Reading a nanobody interface with a Rap1a immunity protein, mutation by mutation

How does a small binder grip a helical surface that mixes exposed hydrocarbon with amides and charges of both signs? Covering the greasy parts is favorable, but each polar group buried along the way gives up water and needs a new partner. That is the problem posed by this site on a Rap1a immunity protein domain-containing protein from Methylophaga sp. Every structure and outcome described here is a model prediction, and none comes from an experiment.

Target sequence: MIGYTVSLDKICLLSLLIMPLTANSASTYSGDSLHKIYLEMRYLYQIGIDIHQRYDFSDPAQISACTFEVGHNATRAKNLIGATNRIEYPDKKALIASAWAVYACSNCKGETSACDSIPEQLKQIRNVIKEQRQTSEKD

Starting nanobody (VHH) sequence: QVQLVESGGALVQPGGSLRLSCAASGFTVSDFLMRWYRQAPGKEREWVAGMLPGSDRTSYEDSVKGRFTISRDDARNTVYLQMNSLKPEDTAVYYCNVLTDENYWGQGTQVTVSS

Modelled complex:
Amino acid sequence: MIGYTVSLDKICLLSLLIMPLTANSASTYSGDSLHKIYLEMRYLYQIGIDIHQRYDFSDPAQISACTFEVGHNATRAKNLIGATNRIEYPDKKALIASAWAVYACSNCKGETSACDSIPEQLKQIRNVIKEQRQTSEKD
Amino acid sequence: QVQLVESGGALVQPGGSLRLSCAASGFTVSDFLMRWYRQAPGKEREWVAGMLPGSDRTSYEDSVKGRFTISRDDARNTVYLQMNSLKPEDTAVYYCNVLTDENYWGQGTQVTVSS
């Protein structure tokens, strides 16, 4: 989240100001916030594919080992679902469903089929980001 | 555009070693799940090793654990598979794979282990 420097002038002084309920100023509802959601979904999807390849979730000992390794990502997935609820997006129900699919896919249980819809969902989000950038460039 | 180019496949004797390379372009290898697969004649393509995005975490199919090592060189944007103690059953075409929101594959490189 902090990979970008916040301009000192933008802060004007930094959080001496208003604690926004939204992420950043007007641009947080643009490509930046959706781009961060996309990157987080992609990361968690990749985690999900890796653990389903390496662990046998019919074995309780392997579920425990998986959970020790990647269970901390459950908080990341829940935060992602929250972020999708707060952002403007053309098909918001589909975006929220994508975040829930990612949560299920990246969990140390269930079947690999929980991951099946996510590639198409990621492509759709990427397309929206591309359209937003094209619209912004024309403005 | 995503491209993966494997190299380093050769004919070697049992017990020998090889290092395969996968030169990547169009993306940064450290940002994505990078994997090696292999396909022996008449068999389905099978996963061999993987490297998680953003970390040094690696994983291996049971039959290659302790013998094969996946690594990456971020400066060269390249992923490697070091194969030691090679056995005839390791004979296959080896494929590099990157997972984005799609799977991309290289052309493969032939490894033959024969006395």

Residues are numbered sequentially along each chain, not by an antibody scheme, and all mutations are in the nanobody.

At the start, the nanobody's CDR1 loop meets target Arg42 and Gln46, while CDR2 meets target Tyr43, Asp50 and Arg54. CDR3 runs from target Tyr45, Gln46 and Ile49 across to Leu122 and Arg126. Framework residues Tyr37 and Trp47 hydrogen-bond to target Gln53.

1. The first candidate is Asp101Glu, in CDR3, where the aspartate rests against target Leu122 and forms a salt bridge with Arg126. The predicted verdict is beneficial, and this becomes the best design so far. Glutamate keeps those contacts, hydrogen-bonds to target Tyr38 and lies against Pro119 and Lys123. Its extra methylene may let the same charge settle more comfortably among these partners.

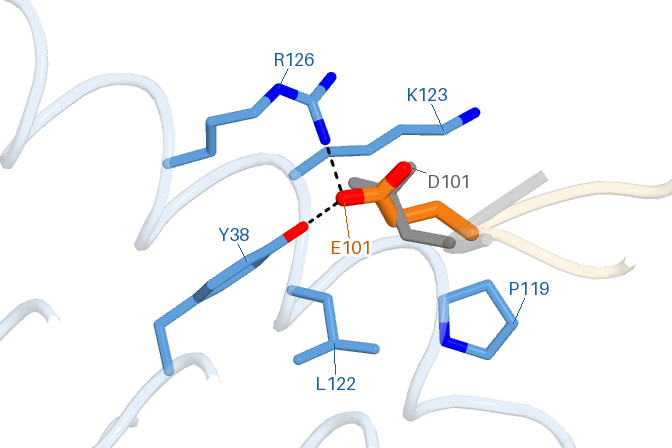
Asp101Glu with target Tyr38, Pro119, Leu122, Lys123 and Arg126, showing the old side chain in gray, the new one in orange and target residues in blue. These views use one predicted model apiece and draw its polar contacts as dashes; the text goes by what most predictions agree on, which may be fewer bonds.

2. Leu33 in CDR1 makes a backbone hydrogen bond to target Gln46 and sits against Gln46 and Asp50. Consider Leu33Phe, which is predicted to worsen binding, so leucine stays. Phenylalanine has the same contacts, which leaves the loss unexplained. A rigid ring may simply fit these polar neighbors less well.

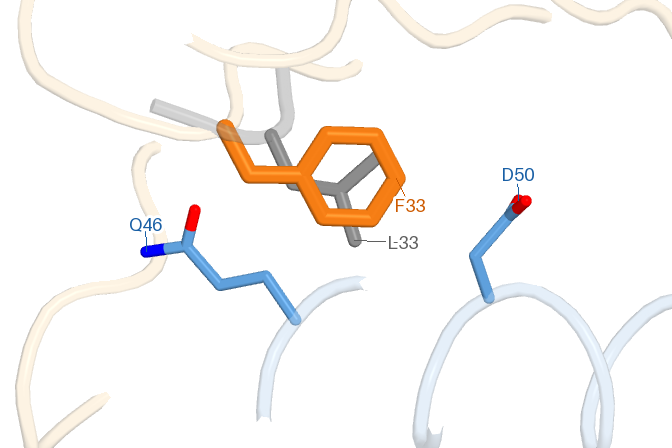
Leu33Phe with target Gln46 and Asp50.

3. This candidate pairs Gly54Asn in CDR2 with Glu102Asp in CDR3. The glycine has no steady contact with the target, and the glutamate forms a salt bridge with target Lys123. Carrying both mutations, the modelled complex appears more stable than the best design so far, and both are kept. Asn54 just brushes target Tyr43, and Asp102 preserves the salt bridge. These small differences do not explain the gain, and neither mutation can be credited alone.

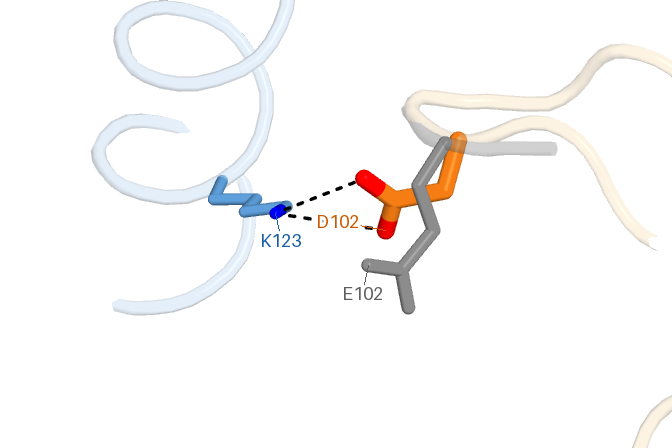
Glu102Asp with target Lys123.

4. Phe32His changes a CDR1 ring that lies against target Arg42. The variant is predicted to perform better than the best design so far, and it takes over. Histidine keeps the contact, and elsewhere binder Thr100 gains a backbone hydrogen bond to target Gln46. A smaller, more polar ring may suit the arginine while letting CDR3 settle closer.

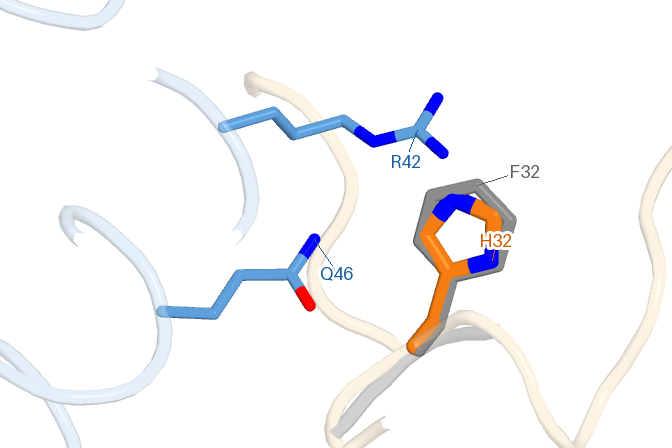
Phe32His with target Arg42 and Gln46.

5. His32Ser replaces that same ring beside target Arg42 with a small hydroxyl side chain. The computed verdict is detrimental, and histidine remains. Serine loses the arginine and only grazes target Gln46. Polarity alone therefore seems insufficient here, and the side chain probably needs enough surface to lie along Arg42.

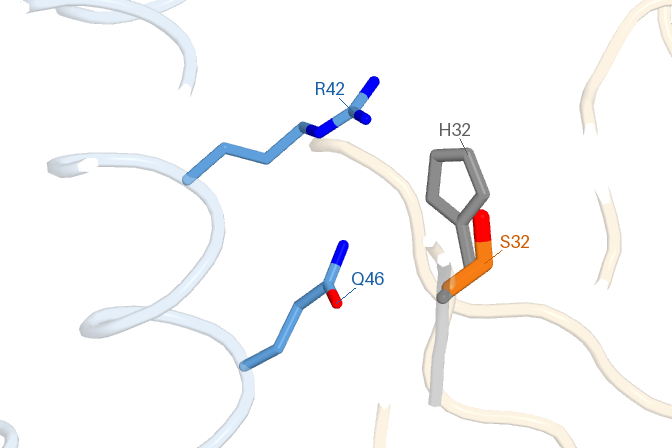
His32Ser with target Arg42 and Gln46.

6. Binder Glu101 now hydrogen-bonds to target Tyr38, touches Leu122 and Lys123, and pairs with Arg126. Consider the reversal Glu101Asp, which tends to weaken predicted binding and is dropped. Aspartate retains all these partners this time, and binder Asp102 gains close contact with target Lys123, so the contacts do not account for the loss. Both comparisons at position 101 favor glutamate, perhaps because it reaches its partners with less strain.

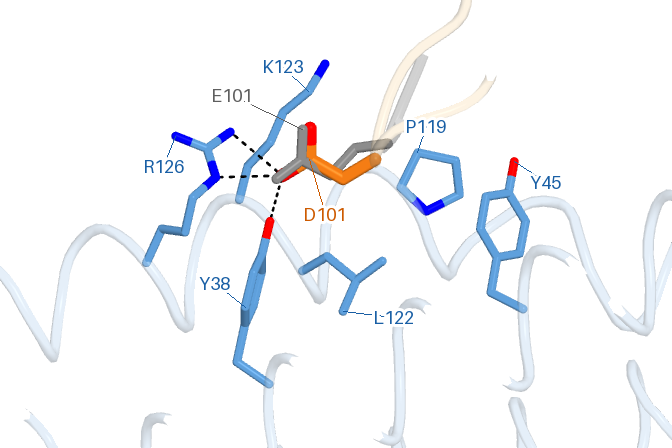
Glu101Asp with target Tyr38, Tyr45, Pro119, Leu122, Lys123 and Arg126.

7. Arg35, at the end of CDR1, hydrogen-bonds to target Gln53. Carrying Arg35Phe, the modelled complex appears far less stable than the best design so far, and arginine stays. The variant cannot be placed reliably on the target, so there are no new contacts to read. Phenylalanine lacks both the charge and the hydrogen-bond donors of arginine, and either loss could matter.

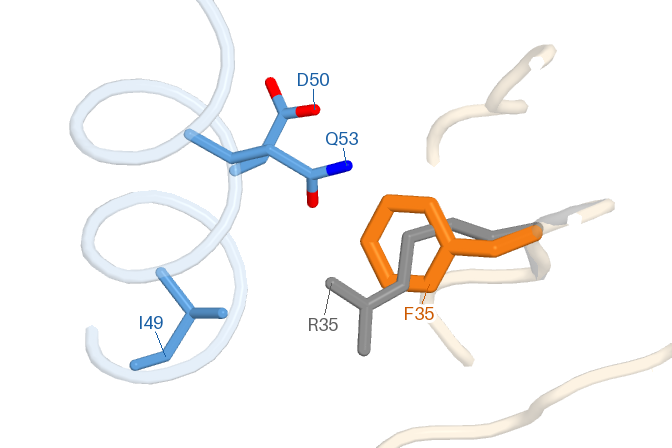
Arg35Phe, laid onto the earlier design's pose, with target Ile49, Asp50 and Gln53.

8. His32Arg and Arg35Ala come together in CDR1, replacing the ring against target Arg42 and the hydrogen bond to target Gln53. The variant is predicted to perform far worse than the best design so far and is discarded. Its position on the target is again uncertain. Arg32 might be repelled by target Arg42, and alanine cannot reach Gln53, but this candidate cannot separate the two effects.

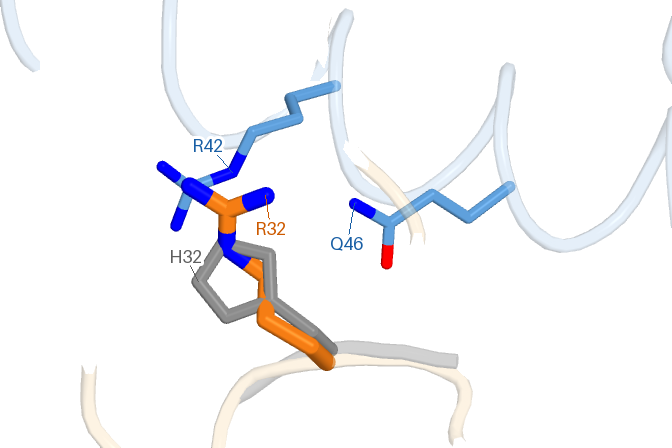
His32Arg, laid onto the earlier design's pose, with target Arg42 and Gln46.

9. Next come Asp31Glu in CDR1 and Thr100Ser in CDR3. The aspartate only skims target Arg42 and Gln46, while the threonine hydrogen-bonds to Gln46 through its backbone. The predicted verdict is inconsequential, and neither is adopted. Glu31 forms a salt bridge with target Arg42, and Ser100 keeps the backbone bond. A new salt bridge need not bring a net gain: it may barely repay the cost of shedding water, or the two mutations may offset each other.

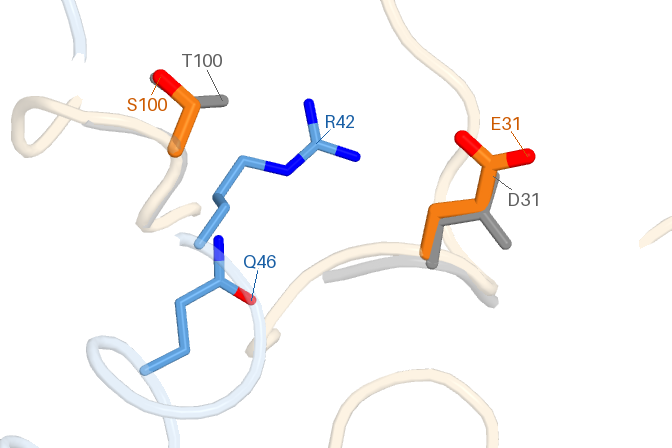
Thr100Ser and Asp31Glu with target Arg42 and Gln46.

10. Arg57 in CDR2 leans against target Glu69. Consider Arg57Asn, which is expected to leave binding about the same, so the best design so far stands. Asparagine makes no lasting contact with the target. Despite the opposite charges, the original contact seems to contribute little.

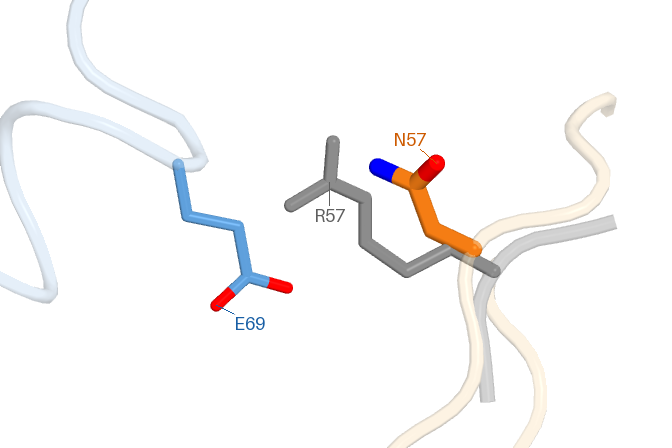
Arg57Asn with target Glu69.

11. Thr100Tyr puts a large ring on the CDR3 residue whose backbone hydrogen-bonds to target Gln46. Carrying it, the modelled complex appears less stable than the best design so far, and threonine is retained. The backbone bond survives, so the contacts give no clear reason. The ring may add bulk without finding a useful partner.

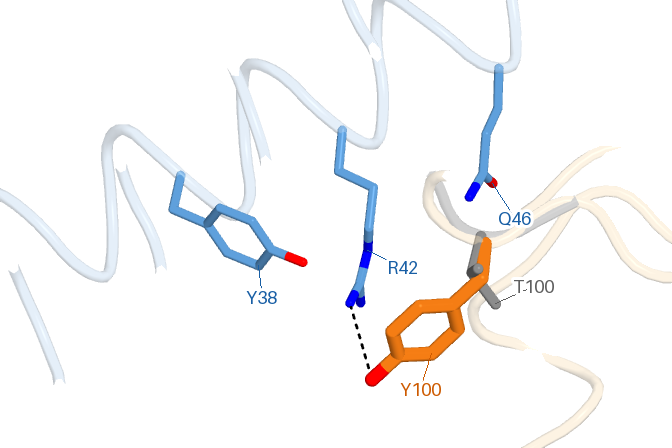
Thr100Tyr with target Tyr38, Arg42 and Gln46.

12. This candidate combines Pro53Gly in CDR2 with Glu101Phe in CDR3. The proline rests on target Tyr43 and Ile47, and the glutamate engages target Tyr38, Leu122, Lys123 and Arg126. The variant is predicted to perform far worse than the best design so far and is set aside. No dependable bound arrangement emerges. Glycine removes a nonpolar surface and may loosen the loop, while phenylalanine removes a charge, so either could be responsible.

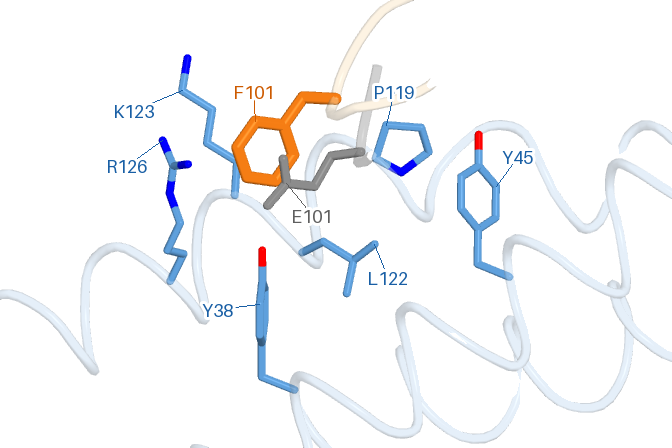
Glu101Phe with target Tyr38, Tyr45, Pro119, Leu122, Lys123 and Arg126.

13. Leu52Tyr enlarges a CDR2 side chain that sits against target Ile47 and Asp50. The computed verdict is strongly detrimental, and leucine stays. Tyrosine still touches target Ile47 and now hydrogen-bonds to Arg54 and Glu69. Binder His32 also gains a hydrogen bond to target Arg42, and binder Arg35 a salt bridge with target Asp50. However, binder Trp47, Pro53 and Ser59 lose their close contacts with target Gln53, Ile47 and Arg54, respectively. The larger ring probably shifts the interface, giving up a snug fit that the new polar bonds cannot replace.

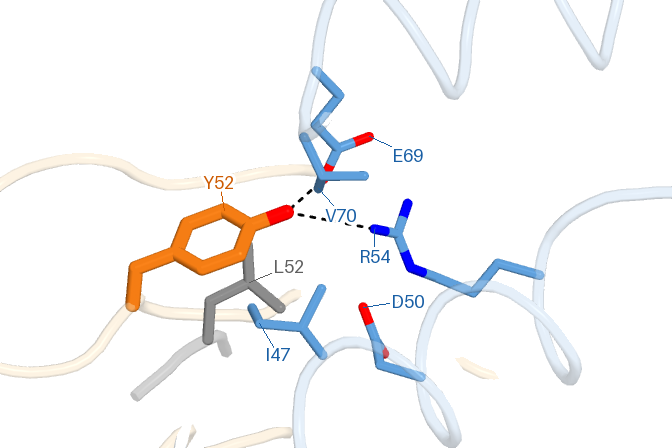
Leu52Tyr with target Ile47, Asp50, Arg54, Glu69 and Val70.

14. Binder Arg35 still supplies its hydrogen bond to target Gln53. Consider Arg35Asn, which is predicted to worsen binding greatly and is not kept. Asparagine scarcely reaches Gln53, and binder Thr100 loses its backbone bond to target Gln46. Since both a large nonpolar ring and a short amide fare badly here, the position probably needs arginine's length together with its charged, hydrogen-bonding tip.

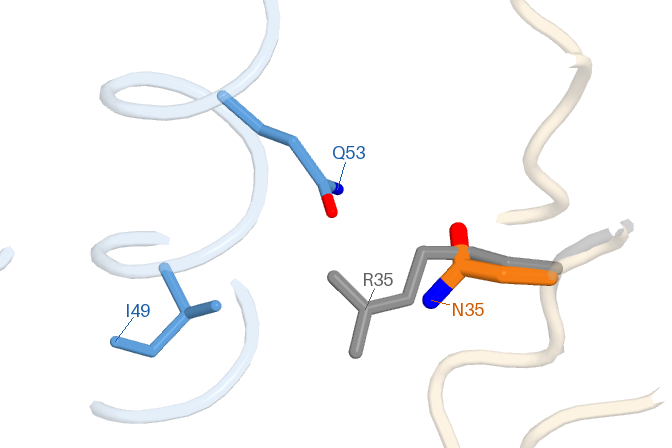
Arg35Asn with target Ile49 and Gln53.

15. His32Tyr and Asp102Glu alter the CDR1 ring against target Arg42 and the CDR3 salt bridge with target Lys123. Carrying both, the modelled complex appears far less stable than the best design so far, which is unchanged. Tyr32 adds a hydrogen bond to Arg42, and Glu102 keeps the salt bridge while lying closer along Lys123. Yet binder Pro53 loses target Ile47, and binder Thr100 loses its bond to target Gln46. Local gains may have displaced the wider interface, though neither mutation can be singled out.

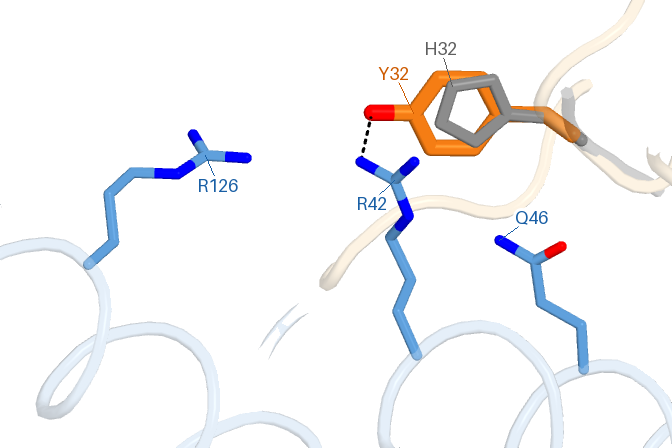
His32Tyr with target Arg42, Gln46 and Arg126.

16. Glu101Phe now appears alone, replacing the carboxylate that bonds to target Tyr38 and Arg126 beside Leu122 and Lys123. The variant is predicted to perform far worse than the best design so far, so glutamate stays. The model finds no trustworthy placement for it. A nonpolar ring presumably leaves the nearby positive charges without a partner. This mutation could explain candidate 12 by itself, which leaves the effect of Pro53Gly unknown.

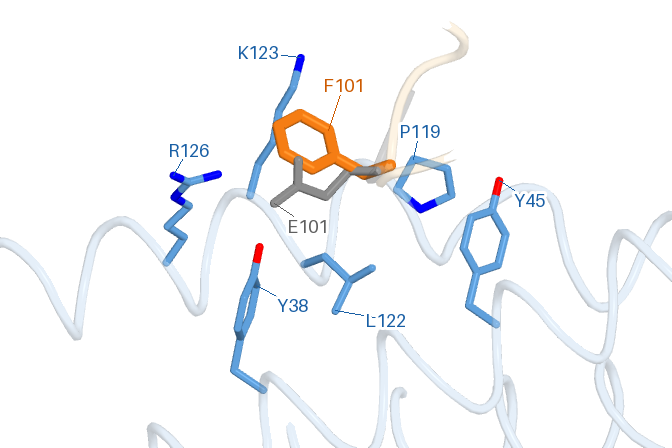
Glu101Phe with target Tyr38, Tyr45, Pro119, Leu122, Lys123 and Arg126.

17. Arg57Tyr in CDR2 accompanies Thr100Asp in CDR3. The arginine touches target Glu69, and the threonine's backbone bonds to target Gln46. The predicted verdict is detrimental, and both are dropped. Tyr57 lies against Glu69 and hydrogen-bonds to it, while Asp100 trades the backbone bond for a salt bridge with target Arg42. That trade may be a poor one, but the tyrosine could also contribute to the loss.

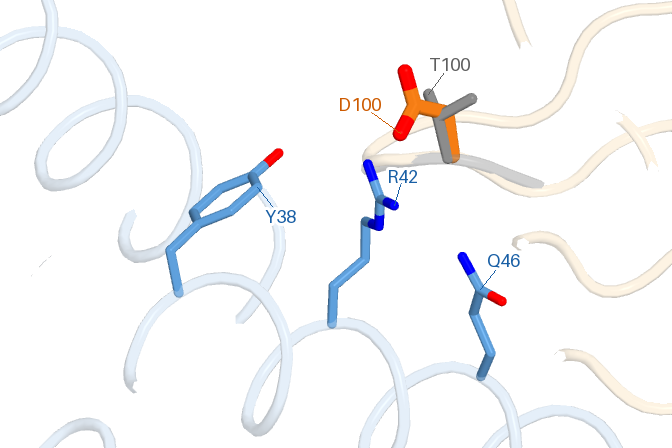
Thr100Asp with target Tyr38, Arg42 and Gln46.

18. Leu99 in CDR3 nestles against target Tyr45, Gln46 and Ile49, with a backbone hydrogen bond to Gln46. Consider Leu99Glu, which is expected to weaken binding severely and is left behind. Glutamate keeps the backbone bond, still touches Tyr45 and Ile49, and adds a hydrogen bond to Tyr45. Meanwhile, binder Leu52 loses target Ile47, and binder Thr100 loses its bond to target Gln46. Burying a charge against this largely nonpolar patch probably costs more than the hydrogen bond returns.

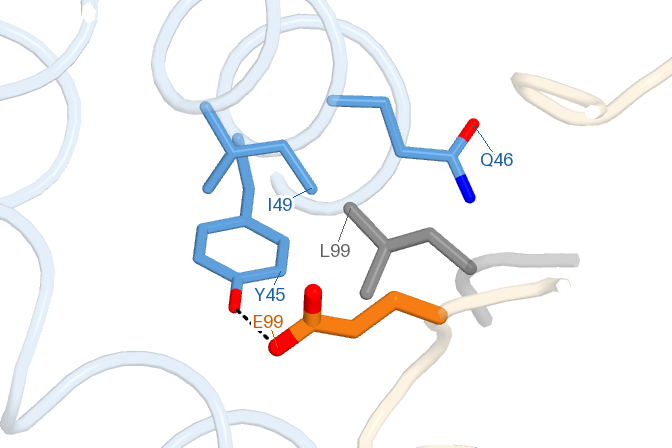
Leu99Glu with target Tyr45, Gln46 and Ile49.

The best design overall is the one reached at candidate 4, carrying Phe32His, Gly54Asn, Asp101Glu and Glu102Asp. It is predicted to bind far better than the starting nanobody, and its interface is modelled with confidence.

Final nanobody sequence: QVQLVESGGALVQPGGSLRLSCAASGFTVSDHLMRWYRQAPGKEREWVAGMLPNSDRTSYEDSVKGRFTISRDDARNTVYLQMNSLKPEDTAVYYCNVLTEDNYWGQGTQVTVSS

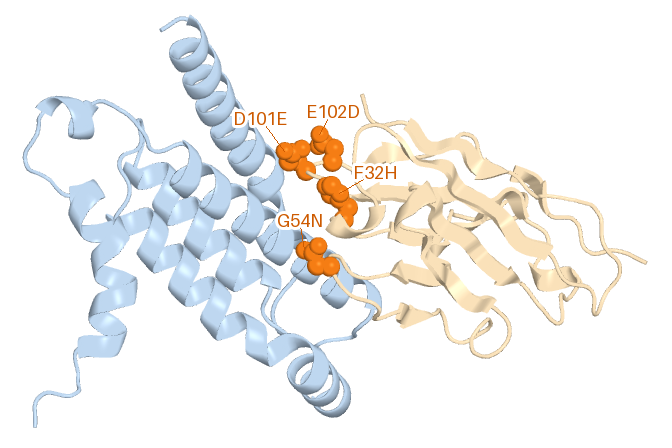
The whole final complex, with the target in pale blue, the binder in pale orange and the side chains that differ from the start as orange spheres.

So what does this target want? The predictions favor acidic CDR3 residues facing target Lys123 and Arg126, above all glutamate at binder position 101, which also reaches target Tyr38. Aspartate at 102 belongs to the best design, although it is never tested alone. Toward target Gln53, they favor arginine at binder position 35, alongside the unvaried framework residues Tyr37 and Trp47. Against target Arg42, they prefer the compact, polar ring of binder His32 to phenylalanine or serine.

Along the rest of the helix, the predictions favor leucine at binder positions 33, 52 and 99, covering target Tyr45, Gln46, Ile47, Ile49 and Asp50, with binder Pro53 resting on target Tyr43 and Ile47. Target Gln46 is the hub for backbone hydrogen bonds from binder residues 33, 99 and 100, and a small side chain such as threonine suits position 100. Binder position 57 appears more forgiving.

The predictions weigh against aromatic rings at binder positions 33, 35, 52, 100 and 101, a short side chain at 35, and a negative charge at 99. They also caution against valuing a new hydrogen bond or salt bridge for its own sake, especially when it comes at the expense of the close fit elsewhere.